Side-chain substitutions in a minibinder against a Streptomyces DUF6197 protein

The starting design was a minibinder of 73 residues whose three helices all met its target, a DUF6197 family protein from Streptomyces. All structures and binding outcomes described here were computed, and none was measured.

Target sequence: MTNPQLAAVYEKAADVIRLNHHHKGAFYDGMATLTRERSQVAVCSLGALSLVLTGSPQPPADFDDCDPTYQDAVWFLSWRIQSAVVSEDPEERIADWNDQSERTEEEVAAAFESAARDIEFMFAAPALKAVA

Starting binder sequence: MTEEEIDAYVARFGGGPPTKDTPEQRERRERYEAEKAEAHKALVRESLARDGAPPTLEEFIAFIKEFQRRRRA

The two are predicted to dock like this:
């Protein structure tokens, strides 16, 4: 996975959160799919990442045996958030953080945008190392 | 990079929104975040010594996976 691809994934995930709106308690608003396309219903943080990367708001069933890009996005985001759950499972930490009662749509979108900015920041440093 | 620059670099990656928690959860969370910050600074120091630059994204993600794996024990 290259740095520019991951930054773009996060930027698109922020757009998804703002356009589809934020959901808590599940990966996406399953009841809404009775009348709307799955790509248009409200999503949680993991659902937004999954939608960007696969076209479905349903994350891969086996995290350890899935798209490496999804894995990297989940691991990197999990480091940046302060979850109440201290768990080795990065999806659990993100889900807990996402579902907190005070968590707002803007906070989720901002977390994705901030992650994209940090990827871009790190990208400049690796380019300098590669030249050397 | 000075130690102050390393501190600022590491803080950049750990600045997520605050979590509402009990005093016990806060103490555990603060201890966990301090452990993360110290381990991350060690990674940065090693990378600077070895390569003259901070870790790449690939190196950092590998570090995150290893840091979390050790907590299973």
């Amino acid at each position: 996975m290259t740095n520019p691809q991951l930054a773009a994934v996060y930027e698109k995930a922020a757009d998804v959160i703002r356009l589809n709106h934020h959901h808590k308690g599940a990966f996406y608003d399953g009841m809404a799919t009775l009348t709307r396309e799955r790509s248009q219903v409200a999503v949680c943080s993991l659902g937004a990442l999954s939608l960007v990367l696969t076209g479905s708001p349903q994350p891969p069933a086996d995290f350890d045996d899935c798209d490496p890009t999804y894995q990297d996005a989940v691991w990197f985001l999990s480091w940046r958030i302060q979850s109440a759950v201290v768990s080795e499972d990065p999806e659990e930490r993100i889900a807990d953080w996402n579902d907190q009662s005070e968590r707002t749509e803007e906070e989720v979108a901002a977390a994705f945008e901030s992650a994209a900015r940090d990827i871009e920041f790190m990208f400049a440093a690796p380019a300098l190392k590669a030249v050397a | 990079m000075t130690e102050e620059e390393i501190d600022a670099y590491v803080a950049r990656f750990g600045g997520g929104p605050p979590t509402k928690d009990t005093p016990e959860q806060r103490e555990r969370r603060e201890r966990y975040e301090a452990e993360k910050a110290e381990a991350h600074k060690a990674l940065v120091r090693e990378s600077l010594a070895r390569d003259g630059a901070p870790p790449t994204l690939e190196e950092f993600i590998a570090f995150i996976k290893e840091f979390q794996r050790r907590r299973r024990a």

The binder's third helix lay along the target helix bearing D72, W75, F76 and W79. Binder residues F60, F63, I64 and F67 gathered around target W79, joined by K36 and H40 from the second helix, while binder L57 sat among target N3, F76, I119 and M122. From the first helix, binder Y9, R12 and F13 reached the target's D118 to M122 stretch, and the loop that followed ran past target R80, A84 and E102. Each candidate was made from the best design so far, the incumbent, and compared with it.

The predicted effect of A37F on binding, judged against the starting design, was neutral. Neither alanine nor the much larger phenylalanine made a lasting contact with the target from this position in the second helix, so the added hydrophobic surface apparently found no partner.

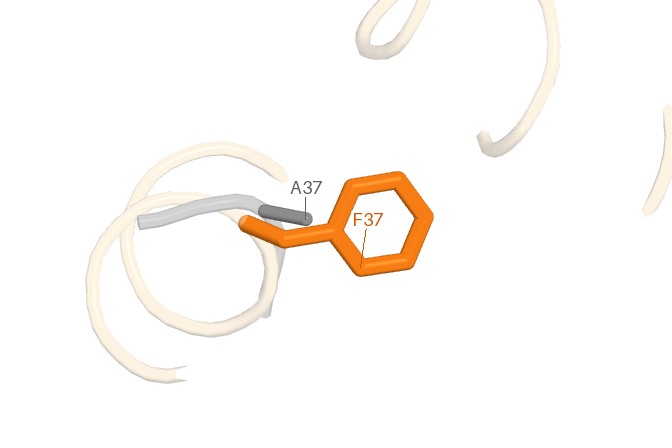
Close-up of A37F, with the old side chain gray and the new one orange; target residues, blue in these views, are too distant here to be drawn. In every panel, a dashed line is a polar contact in that particular model; the text follows the consensus of the predictions, so the two can differ.

The computed affinity conferred by F60L roughly equalled that of the incumbent. In the third helix, phenylalanine had touched target F76, W79 and M122, and leucine kept F76 and M122 without reaching W79. Binder I61 gained a contact with target F76, while binder A53 lost one with target K129. A smaller hydrophobic residue seemed adequate, but it offered no advantage and F60 stayed.

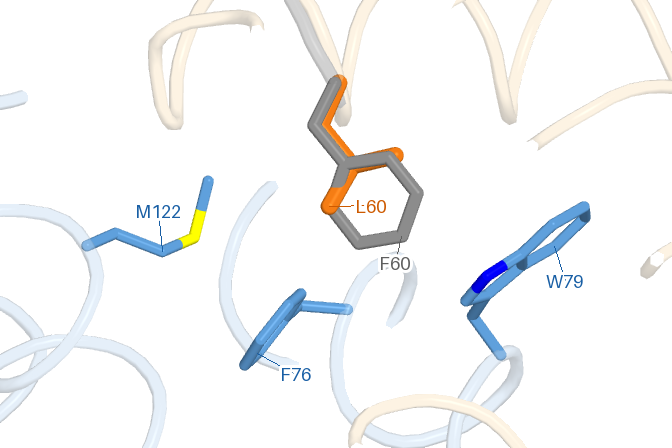
Close-up of F60L with target F76, W79 and M122.

The next substitution was T56P, and predicted binding held. Threonine, in the loop leading into the third helix, only grazed target M122, and proline did the same. The loop appeared to accept a more rigid residue without profiting from it, and the incumbent stood.

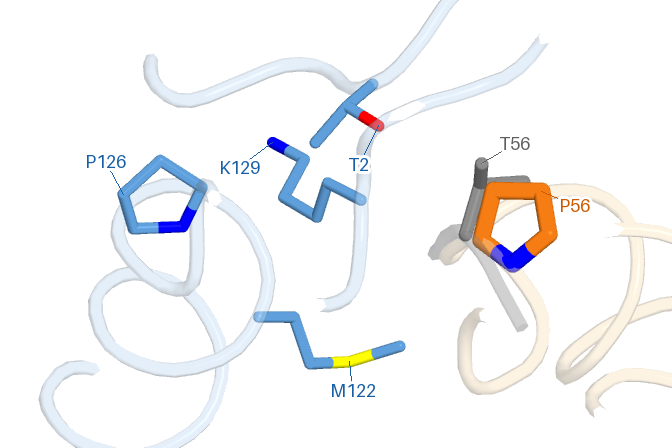
Close-up of T56P with target T2, M122, P126 and K129.

As a variant of the incumbent, R28T was modelled as an about equally effective binder. The arginine, in the second helix, had brushed target V86, whereas the shorter threonine made no persistent contact. So marginal a touch probably contributed little. The substitution was not kept.

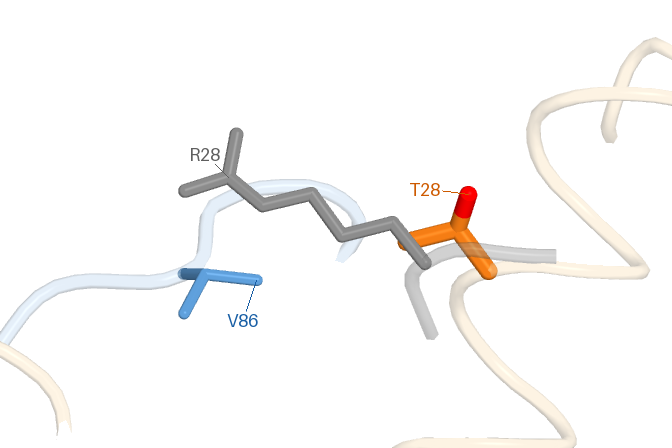
Close-up of R28T with target V86.

Introduced into this binder, L57N was a setback for predicted binding. Leucine, at the start of the third helix, had nestled against target N3, F76, I119 and M122. Asparagine added a hydrogen bond to N3 and stayed against I119 and M122, but lost F76. Elsewhere, binder I64 picked up target F76 and binder A53 left target K129. The new bond probably could not repay the cost of placing a polar amide in largely hydrophobic surroundings, and leucine was retained.

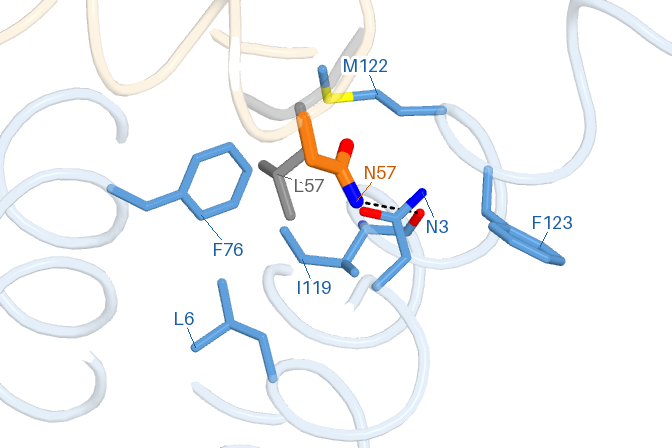
Close-up of L57N with target N3, L6, F76, I119, M122 and F123.

The effect of I61R on computed binding, judged against the incumbent, was a reduction. Isoleucine in the third helix had rested on target D72, and arginine kept that contact while adding a salt bridge. A backbone hydrogen bond to target R80 also passed from binder G16 to R12. These contacts did not readily explain the loss, although D72 already had a partner in binder K65, and a second positive charge may have added little. The candidate was set aside.

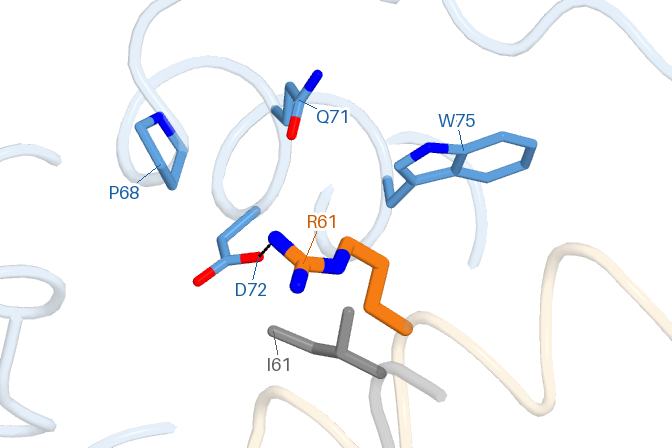
Close-up of I61R with target P68, Q71, D72 and W75.

The predicted affinity conferred by G16P exceeded that of the incumbent. Glycine, in the loop after the first helix, had made a hydrogen bond with target R80, backbone to backbone. Proline, which has no amide hydrogen, gave up that bond and only skimmed target Q82, but the backbone of neighbouring binder G15 gained a hydrogen bond to Q82. Exchanging the most flexible residue for the most constrained may have settled the loop in a useful shape. This candidate became the incumbent.

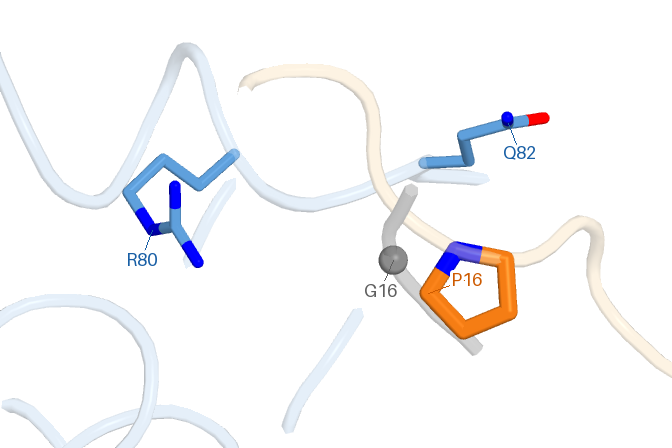
Close-up of G16P with target R80 and Q82.

F67Y was examined on this new background, and modelled binding held. Both rings lay against target W79 from the far end of the third helix. The added hydroxyl made no new contact, which may explain the indifference, and phenylalanine remained.

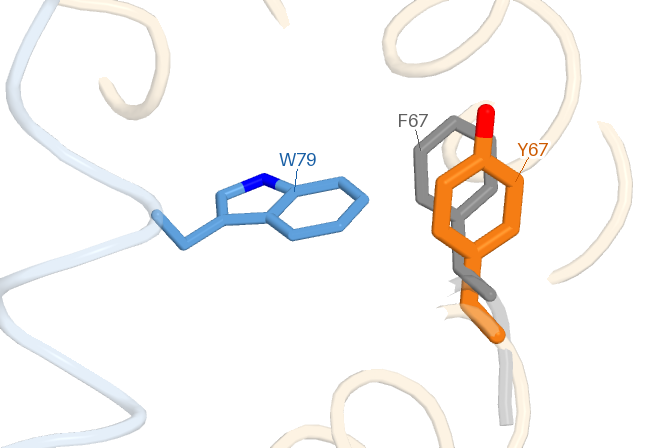
Close-up of F67Y with target W79.

As a variant of the incumbent, F60W was predicted to be a weaker binder. Tryptophan met target F76, W79 and M122 just as phenylalanine had, so the contacts alone gave no reason. Since leucine had been tolerated here, the bulkier indole may have fitted poorly in a confined space. It was not adopted.

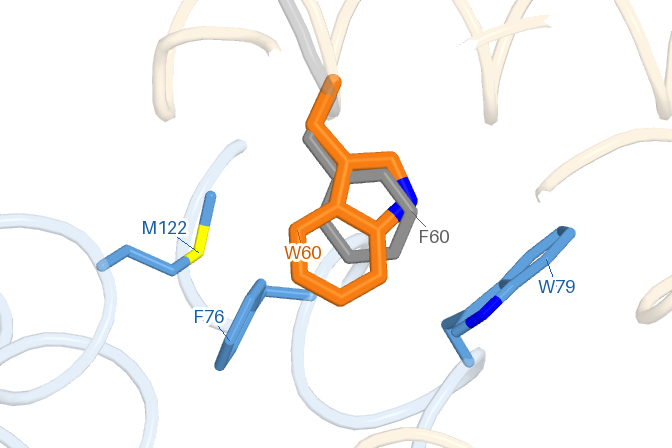
Close-up of F60W with target F76, W79 and M122.

Introduced into the first helix, Y9W was a large improvement for predicted binding. Tyrosine had leaned on target F121, whereas tryptophan lay against target M122. Its neighbours changed partners too. Binder R12 exchanged its packing against target D118 and F121 for M122, and binder F13 left target D118 and gained W79 and R80. The benefit plausibly came from this wider reseating, which brought F13 into the aromatic cluster around target W79. The incumbent now carried Y9W/G16P.

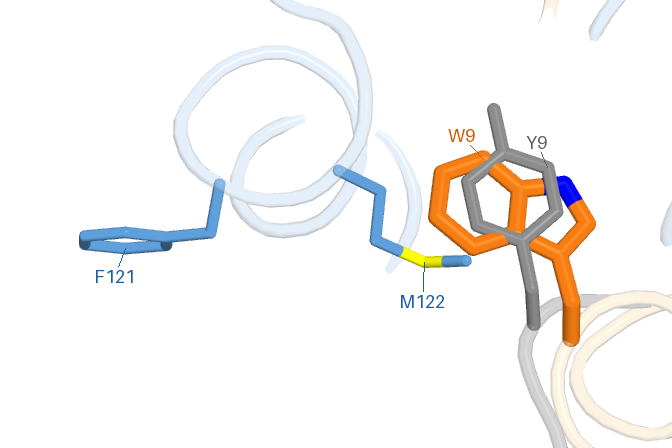
Close-up of Y9W with target F121 and M122.

The computed effect of P54R on binding, judged against that incumbent, was neutral. Proline, in the loop before the third helix, had no lasting contact, while arginine lay against target M122 and made a backbone hydrogen bond to target K129. Binder P55 and T56 also engaged target A124, and binder P18 met target Q82, but binder F13 lost target W79. The peripheral gains may have been offset by that more central loss, and proline was kept.

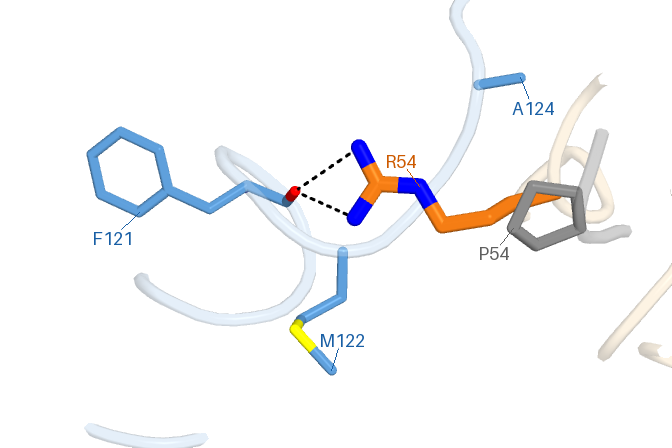
Close-up of P54R with target F121, M122 and A124.

The expected affinity conferred by F60W, now tried on the Y9W/G16P background, trailed that of the incumbent by a wide margin. Here phenylalanine touched target F76, W79 and F123, and tryptophan lost F123. Binder F13 also came away from target W79 and R80, and binder H40 lost a hydrogen bond to W79. The larger ring seemed to disturb the surrounding cluster, including contacts that had arrived with Y9W, and it was again rejected.

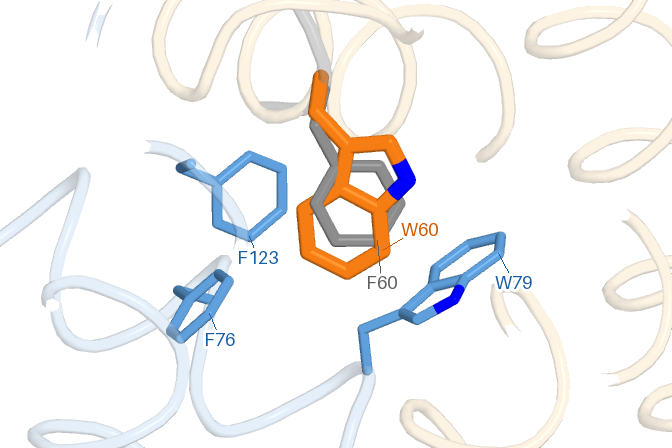
Close-up of F60W with target F76, W79 and F123.

The next candidate carried F67W, and predicted binding was about unchanged. Tryptophan rested on target W79, as phenylalanine and tyrosine had. Unlike position 60, this site apparently had room for any of these rings, and the incumbent stood.

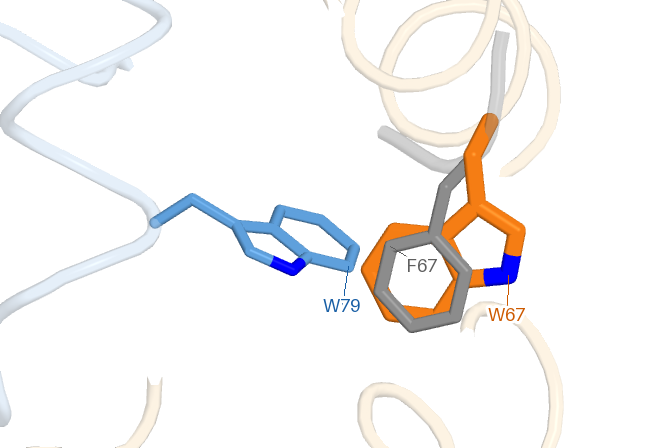
Close-up of F67W with target W79.

As a variant of the incumbent, D51E was computed to bind about equally well. Neither acid, at the end of the second helix, held a stable contact with the target. Lengthening the side chain while preserving its charge presumably changed little, and aspartate stayed.

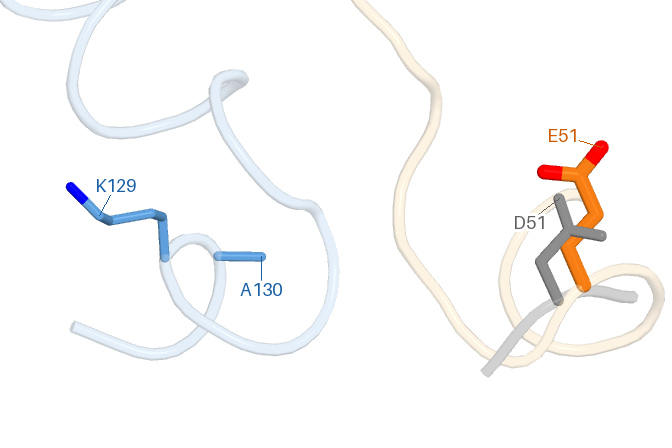
Close-up of D51E with target K129 and A130.

Introduced into this binder, W9R was an improvement for modelled binding. Arginine preserved the packing against target M122 that tryptophan had made from the first helix, and added a hydrogen bond to the backbone of the same residue. An aromatic ring thus appeared unnecessary: arginine's long aliphatic stem can lie against methionine while its guanidinium group donates to a carbonyl. The substitution was carried forward alongside G16P.

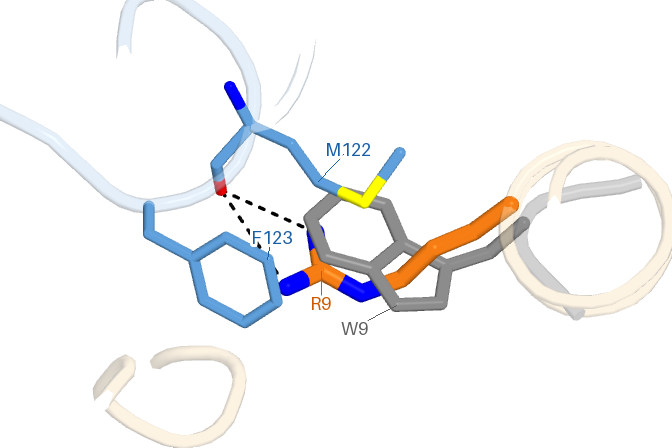
Close-up of W9R with target M122 and F123.

The predicted effect of F63I on binding, judged against the new incumbent, was a large reduction. Phenylalanine in the third helix had pressed against target W79, but isoleucine made no sustained contact, and binder H40 lost its hydrogen bond to W79 as well. New contacts from binder P55 and T56 to target A124, and from binder L57 to target L6, did not compensate. The shorter, branched side chain probably left a gap beside the target's indole, and F63 was retained.

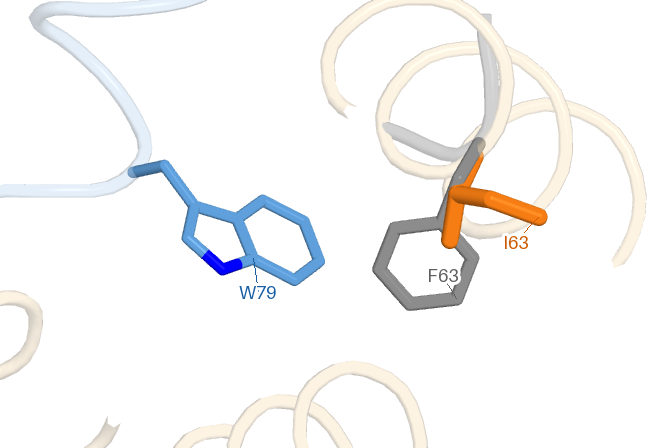
Close-up of F63I with target W79.

The computed affinity conferred by L57P fell far behind that of the incumbent. Leucine had touched target N3, F76, I119 and F123; proline kept N3 and F123 and met M122, but lost F76 and I119. Binder F13 also lost target F123, and binder G14 its backbone hydrogen bond to target Q82. Proline probably could not reach as deeply into the hydrophobic patch, and may have altered the start of the third helix. Like asparagine, which also missed F76, it was discarded.

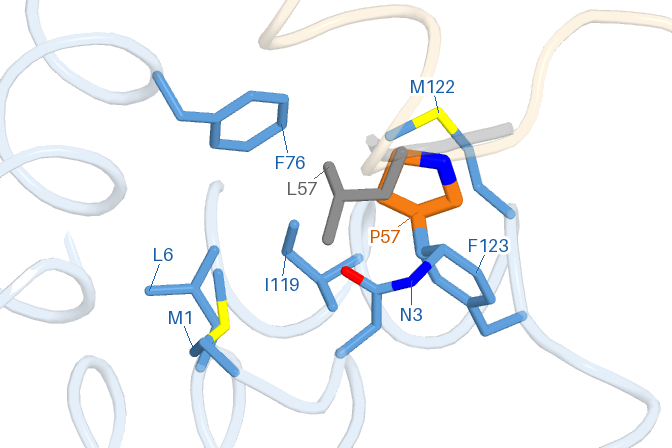
Close-up of L57P with target M1, N3, L6, F76, I119, M122 and F123.

The best design overall differed from the start by Y9R/G16P. It was predicted to bind far better than the starting design, and its interface was modelled with confidence.

Final binder sequence: MTEEEIDARVARFGGPPPTKDTPEQRERRERYEAEKAEAHKALVRESLARDGAPPTLEEFIAFIKEFQRRRRA

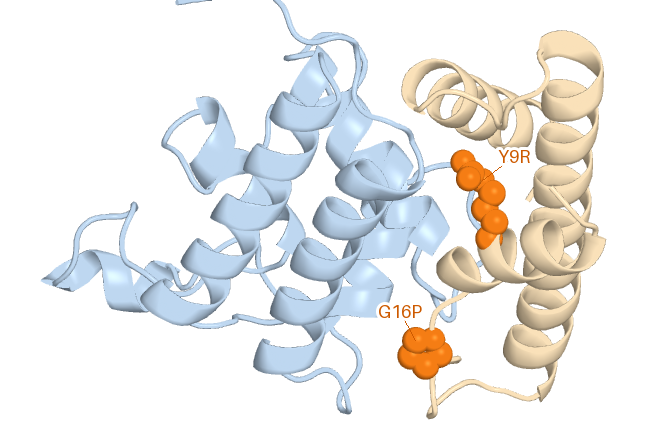
The whole final complex, with the target pale blue, the binder pale orange and the side chains changed by Y9R/G16P shown as orange spheres.

The predictions favored a binder that enclosed target W79 and covered the adjoining hydrophobic surface of F76, I119, M122 and F123. On the binder's third helix, this meant the hydrophobic reach of leucine at 57, phenylalanine or the smaller leucine at 60, and the phenylalanine ring at 63, while any of the aromatic residues tried served at 67. Binder F13, K36, H40 and I64 completed the enclosure, and binder R12 and K65 formed salt bridges with target D118 and D72, although none of these was tested by substitution.

The predicted gains lay beside that core. Binder position 9 did best with a long side chain that both lay against target M122 and bonded to its backbone, and position 16 with proline in the loop passing target Q82. The predictions disfavored asparagine or proline at 57, tryptophan at 60, arginine at 61 and isoleucine at 63, and gave no reward for extra peripheral contacts when packing around target W79 was lost in exchange.